# Mutating a minibinder against a phage P1-related protein

The target was the phage P1-related protein from Bifidobacterium.

Target sequence: MEGEMNPHWLPDLIPWNQENGESWKQYEKRLFHVFQNEFGEPLQYNGKPVRYKRMPYAGIYPEAFIHLTTCNQDDSGSRLPDTKRSERISWPRPVVEHHPFCKICGYTQCTRPWVWRGSGKYKDRVKIYLPNQQYLVVLGDRKDYWVLITAYYVNHSWSISKLEKEYNSRFSTKI

Starting binder sequence: NEDKYIEKFIKLFKKQPPEALAFYLDLKEHVEKTGNPKLKEFLEWVEKAIAKNKEEWEKFFKERQ

Predicted complex (target, then binder):
Amino acid sequence: MEGEMNPHWLPDLIPWNQENGESWKQYEKRLFHVFQNEFGEPLQYNGKPVRYKRMPYAGIYPEAFIHLTTCNQDDSGSRLPDTKRSERISWPRPVVEHHPFCKICGYTQCTRPWVWRGSGKYKDRVKIYLPNQQYLVVLGDRKDYWVLITAYYVNHSWSISKLEKEYNSRFSTKI
Amino acid sequence: NEDKYIEKFIKLFKKQPPEALAFYLDLKEHVEKTGNPKLKEFLEWVEKAIAKNKEEWEKFFKERQ
């Protein structure tokens, strides 16, 4: 079929303007302003507040911001800038907030995100996945709140296949 | 087995009613779309679980409809 439409509520990417001379540090500051706006307002999921991890800080940047803009590159535990994560910094909030229903089309024209709960040792996690955008948000169920565990662009075909398998088995293994 | 499935659905409903509703509606839609016999069996079990908690379910369901 033709290119698949983004959910109508999904904002545009915020790309790094490298070709116009923007340094990574300048880009990171722009991303942080977006993060502050997105996470400065209350957010709920299924009647409980969603929170993000603040400590430890890297300078002025809380842990959640670092996690949303970097990835582990090797076994040393080092974090490196990740453009794919970074350009989607504005996606976690609307994914959590709007995934149940598209106000524009009711998901008749754009694609409904996949939502499922983990199993086994991950039974306290809920995954919200945009299959056509390869974007995953993971929430951790706590007693009185949810924590944003991670959110990222899914790069690898084996990771995509694993998510598809998990989703497709949601009725037999997840409750 | 049926008893364990029903028990797990009831626990989910009591812990997270909106999630249980979403699970039920998702399962119902997929049964209607596909006619999958295993999913029909799961749907029947979920409906039994709902019936066992009818008063709580109807109160929650009315508030959401």

Every structure, and every gain or loss in binding described here, was computed rather than measured.

## Candidate 1

With D to E at position 26 and L to M at position 27, the binder was predicted to bind far worse. Both original residues had rested against target F171, and binder D26 had formed a salt bridge with target R170. Longer side chains may have fitted poorly, but no reliable complex emerged to show it. The starting design remained the baseline.

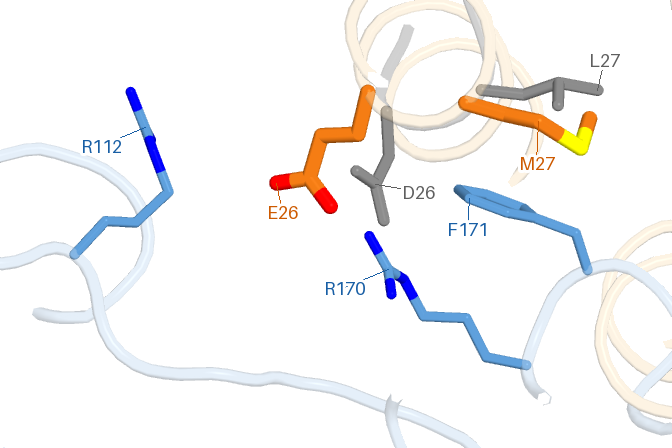
Mutations D26E and L27M overlaid on the baseline pose near target R112, R170 and F171, with old side chains gray, new ones orange and target residues blue. Each close-up shows one of several predicted models, with close polar atoms joined by dashes; the description keeps to bonds found in a majority of the models.

## Candidate 2

Four mutations, Q to Y at position 16, P to E at 18, L to V at 21 and F to Y at 23, were together predicted to be strongly beneficial.

In a binder loop, Q16 had only grazed the target. The larger tyrosine lay against target N46 and W146 and hydrogen-bonded to D141, a mixed patch suited to a ring with a polar tip. In helix 2, binder P18 had simply leaned on target N46. Glutamate also reached target Y45 and P100 and made backbone hydrogen bonds with N46, plausibly helped by having the backbone NH that proline lacks. Binder V21 gained a nonpolar contact with target P100, while Y23 kept phenylalanine's contacts with target F171 and I175.

The binder also shifted. Its P17 and E19 engaged target N46, its Y5 lost a hydrogen bond to the target backbone, and its K15 gave up both a salt bridge with target D141 and a likely repulsion from R117. No single mutation could be credited, and all four entered the baseline.

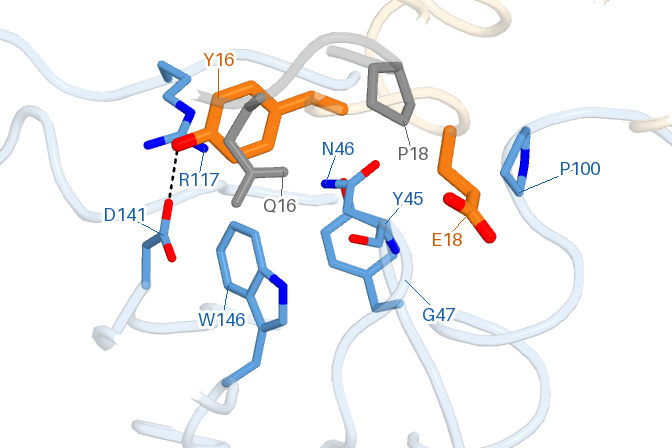
Mutations Q16Y and P18E among target Y45, N46, P100, D141 and W146.

## Candidate 3

Changing P to M at position 17, A to I at 22, H to Q at 30 and F to M at 61 was predicted to be highly deleterious. The original residues had touched target N46, V115, F171 and F101, respectively. Branched isoleucine may have been too bulky for alanine's place, though the binder's position was too uncertain to tell.

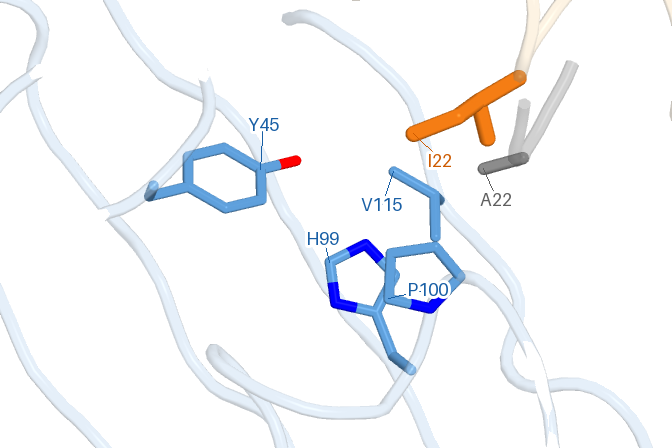
Mutation A22I beside target Y45, H99, P100 and V115.

## Candidate 4

This candidate carried L to M at position 12, Y to R at 16, L to N at 25 and D to F at 26, and was predicted to bind much worse. In the baseline, binder D26 paired with target R112 and R170 and hydrogen-bonded to Y167, bonds that phenylalanine cannot make. Binder R16 might also have been repelled by target R117.

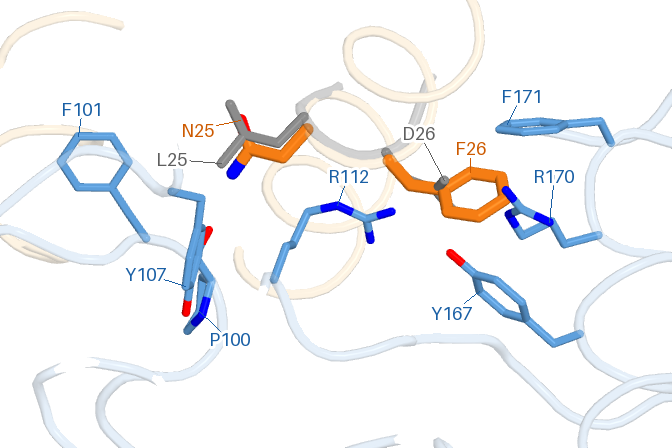
Mutations D26F and L25N overlaid on the baseline pose near target F101, R112, Y167 and R170.

## Candidate 5

Combining F to Y at position 9, K to F at 15, E to K at 29 and R to E at 64 was predicted to be strongly deleterious. Three of these positions had hardly met the target, but binder E29 had formed a salt bridge with target R112. Reversing that charge was one plausible cause.

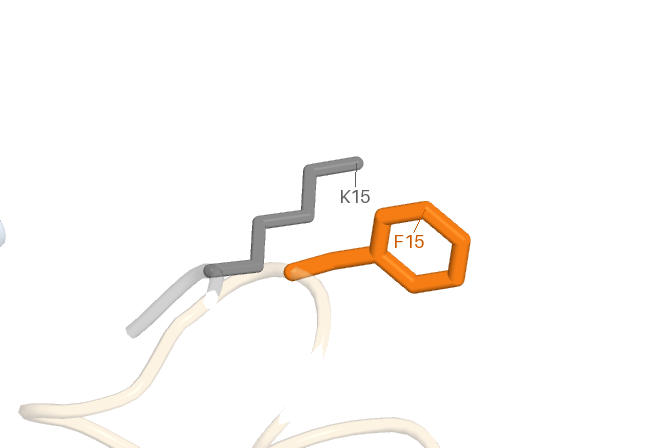
Mutation K15F overlaid on the baseline pose, with no target residue near enough to draw.

## Candidate 6

K to Q at position 15, L to N at 27, E to W at 29 and F to Y at 61 gave a design predicted to bind far worse. Binder L27 and F61 had sat against target F171 and F101, rings that probably suit more polar replacements less well. Tryptophan also removed a negative charge facing target R112.

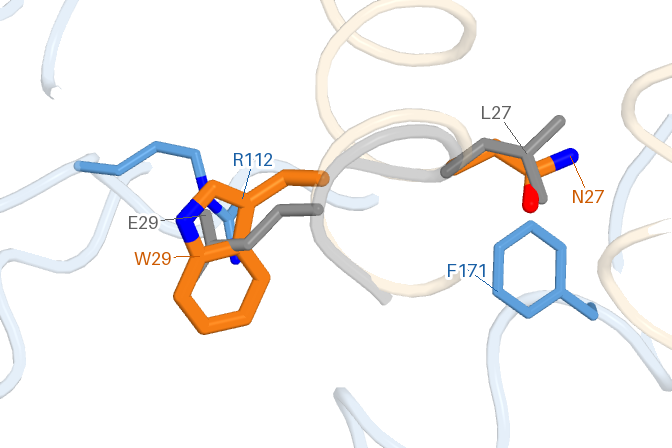
Mutations L27N and E29W with target R112 and F171.

## Candidate 7

The pair V to M at position 21 and D to Q at 26 was predicted to be highly deleterious. Neutral glutamine can hydrogen-bond but could not replace the salt bridges to target R112 and R170. Methionine may also have crowded target P100, where compact valine had fitted.

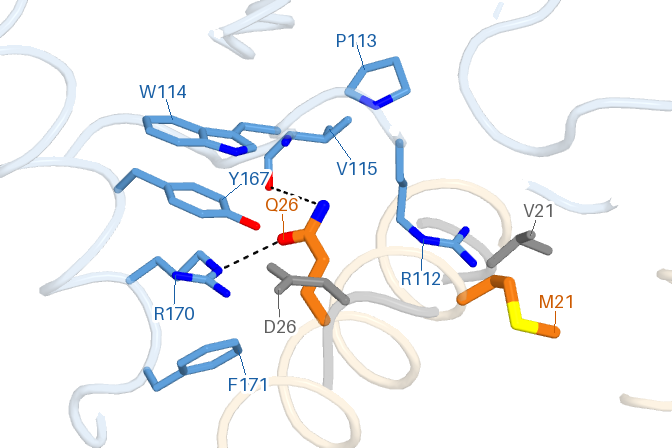
Mutations D26Q and V21M with target R112, V115, Y167, R170 and F171.

## Candidate 8

After H to L at position 30 and K to I at 54, the design was predicted to bind better.

Binder L30 kept histidine's contact with target F171, now with a fully nonpolar side chain. In helix 4, binder K54 had lacked a consistent partner, whereas isoleucine settled against target K103, C105 and G106. A hydrophobic residue may suit this loop better than a positive charge beside the target's lysine, although neither mutation was tested alone.

Elsewhere, binder K8 gained hydrogen bonds to the backbone of target R170 and T173, and binder Y5 moved from target I175 to F171. Binder L39 left target F171, and binder D26 lost its packing against target R112 while keeping the salt bridge. Both mutations joined the baseline.

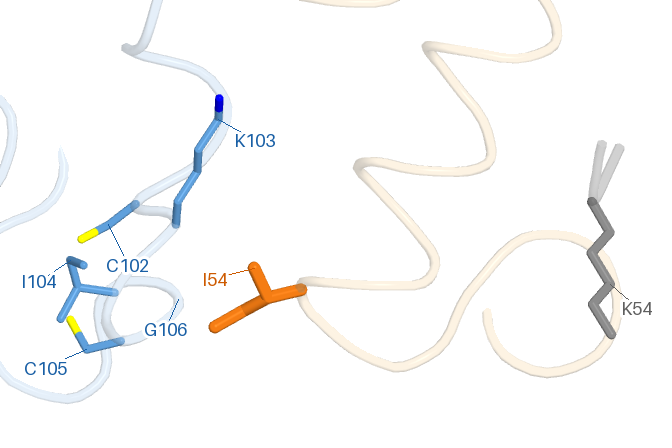
Mutation K54I beside target residues C102 to G106, with the old binder overlaid on the new pose.

## Candidate 9

Mutating I to T at position 54 and E to A at 58 was predicted to be strongly deleterious. Both positions had contacted the same target loop. Threonine offered it less nonpolar surface, and alanine could not keep the salt bridge from binder E58 to target K103, so either could have loosened helix 4.

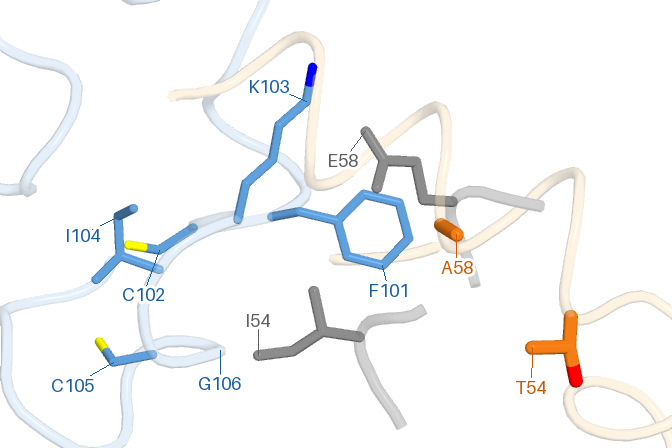
Mutations I54T and E58A overlaid on the baseline pose beside target residues F101 to G106.

## Candidate 10

A design with L to F at position 12, Y to F at 16, A to Y at 22 and E to N at 29 was predicted to bind much worse. Tyrosine may have overfilled the space between binder A22 and target V115. Asparagine also lacked the charge that had linked binder E29 to target R112 and R170.

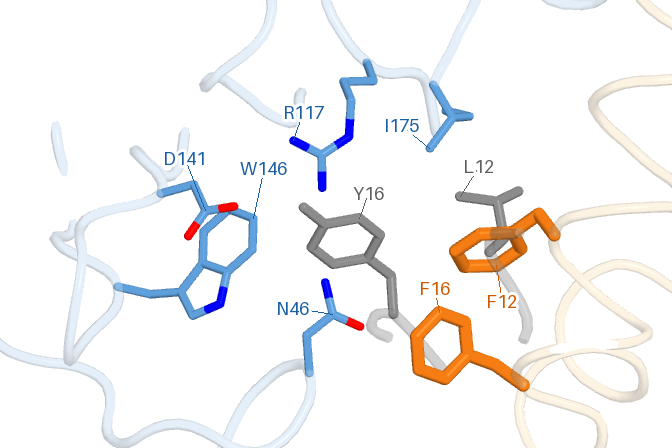
Mutations Y16F and L12F overlaid on the baseline pose near target N46, R117, D141, W146 and I175.

## Candidate 11

Together, Y to R at position 5, K to Y at 15, E to Y at 18 and L to M at 30 were predicted to be highly deleterious. A bulky ring replacing binder E18 could have disturbed the hydrogen bonds with target N46. Binder Y5 and L30 had both touched target F171, so that patch may have suffered too.

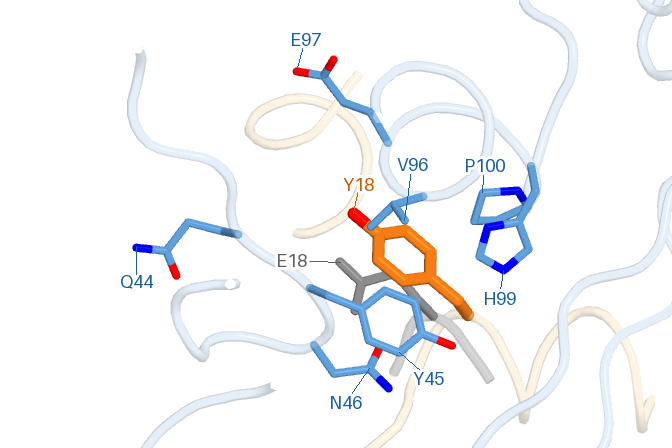
Mutation E18Y with target Y45, N46, H99 and P100.

## Candidate 12

With K to A at position 8, E to D at 18, L to Q at 25 and F to L at 61, the candidate was predicted to bind far worse. Alanine could not make lysine's hydrogen bonds to the target backbone, and aspartate had less reach toward target Y45 and P100. The other mutations probably weakened packing against target Y107, R112 and F101.

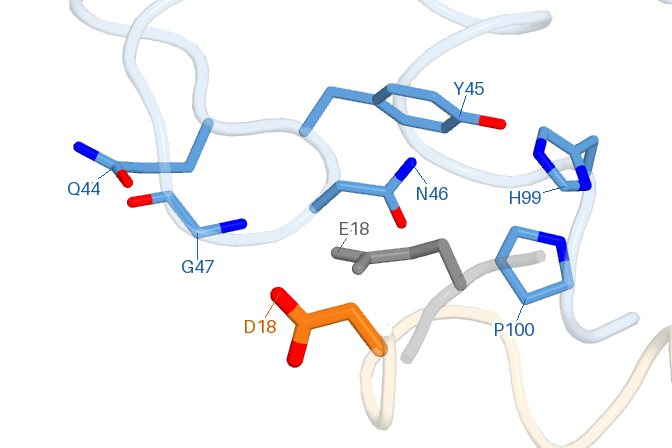
Mutation E18D overlaid on the baseline pose near target Y45, N46 and P100.

## Candidate 13

Two helix 1 mutations, Y to N at position 5 and E to K at 7, were predicted to be strongly deleterious. Binder E7 had no lasting target contact, which pointed to the loss of tyrosine's ring against target F171. An indirect effect of the charge reversal remained possible.

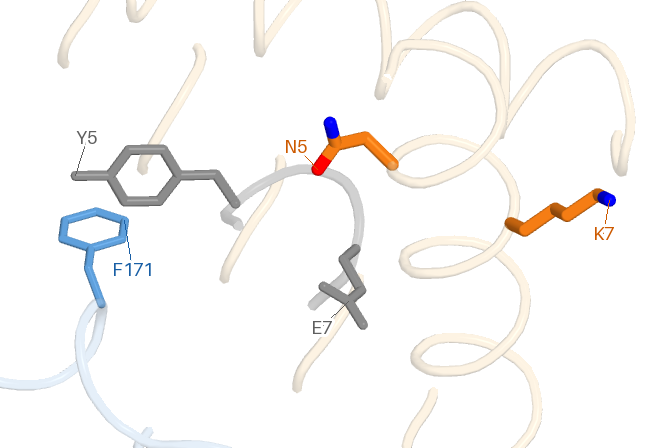
Mutations Y5N and E7K overlaid on the baseline pose with target F171.

## Candidate 14

Y to R at position 5, A to R at 22, Y to V at 23 and L to S at 25 produced a binder predicted to bind much worse. It lost two rings that had met target F171 and a leucine that had met target Y107 and R112. Arginine may also have been too large beside target V115.

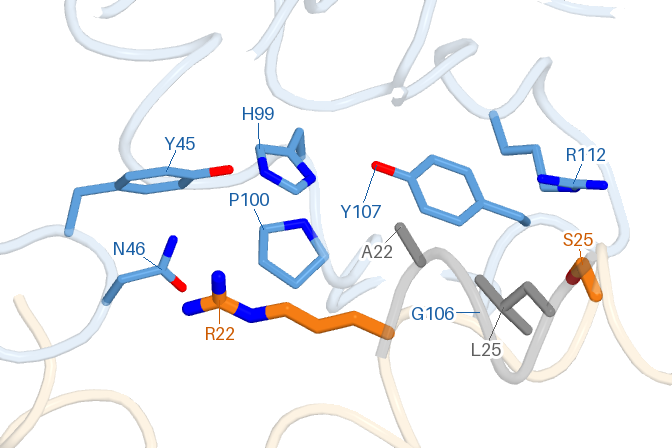
Mutations L25S and A22R overlaid on the baseline pose near target Y45, P100, Y107 and R112.

## Candidate 15

Pairing Y to N at position 5 with E to K at 58 was predicted to be highly deleterious. Besides removing a ring from beside target F171, this replaced the salt bridge to target K103 with a likely repulsion.

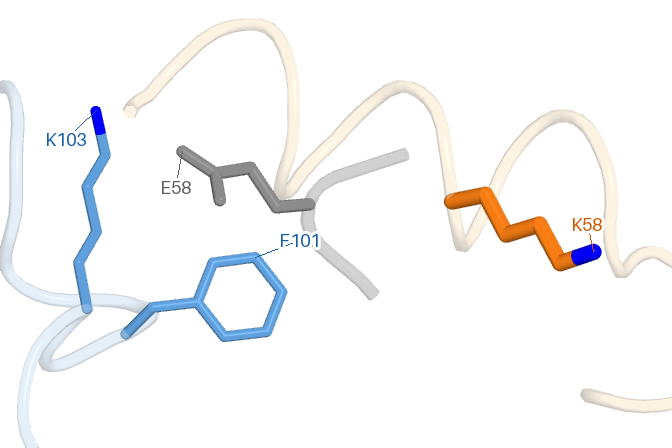
Mutation E58K overlaid on the baseline pose near target F101 and K103.

## Candidate 16

This candidate combined L to E at position 12, E to F at 18, E to F at 29 and F to L at 61, and was predicted to bind far worse. It put a charge where leucine had met target I175 and removed one facing target R112 and R170. Contacts with target N46 and F101 may also have suffered. As with every rejected candidate, the complex could not be modelled reliably, so these explanations were inferred from the baseline.

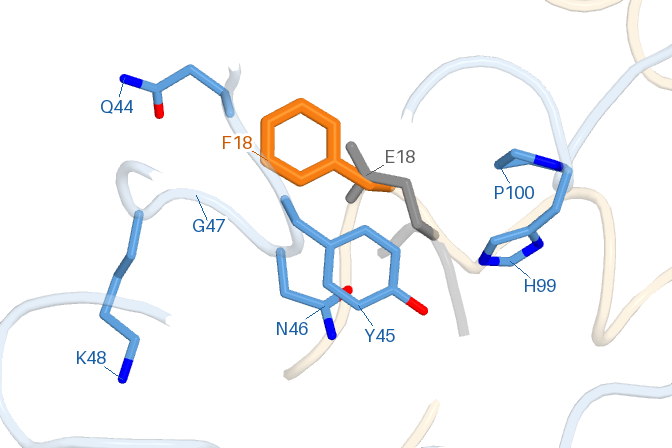
Mutation E18F overlaid on the baseline pose near target Y45, N46 and P100.

## What this target wants from a binder

Candidate 8 was the best design, predicted to bind far better than the start. It carried Y16, E18, V21, Y23, L30 and I54.

Final binder sequence: NEDKYIEKFIKLFKKYPEEAVAYYLDLKELVEKTGNPKLKEFLEWVEKAIAKNIEEWEKFFKERQ

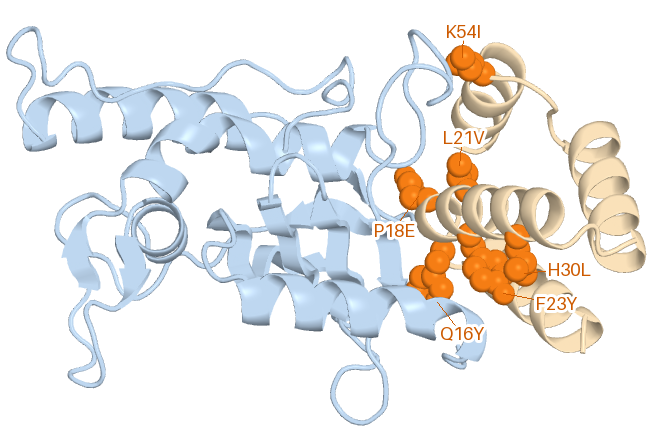
The final complex, with the target pale blue, the binder pale orange and side chains that differ from the start as orange spheres.

The predictions favored an interface built on binder helix 2. At one end, binder E18 and E19 hydrogen-bonded to target N46, with E19 also pairing with target R117 and the neighbouring Y16 lying against target W146. Compact V21 and A22 on the binder met target P100 and V115. Further along, the binder's acidic D26 and E29 faced target R112 and R170.

Aromatic or aliphatic side chains were favored around target F171, at binder positions 5, 23, 27 and 30, with binder K8 bonding to the nearby target backbone. Against the target loop from F101 to G106, the preferred binder offered hydrophobic I54, aromatic W57 and F61, and acidic E58.

The predictions argued against enlarging binder A22, replacing E18 or D26, removing the negative charge at 29 or 58, and stripping nonpolar surface from around target F171 and F101. Because mutations always came in groups, each single-position preference remains an inference.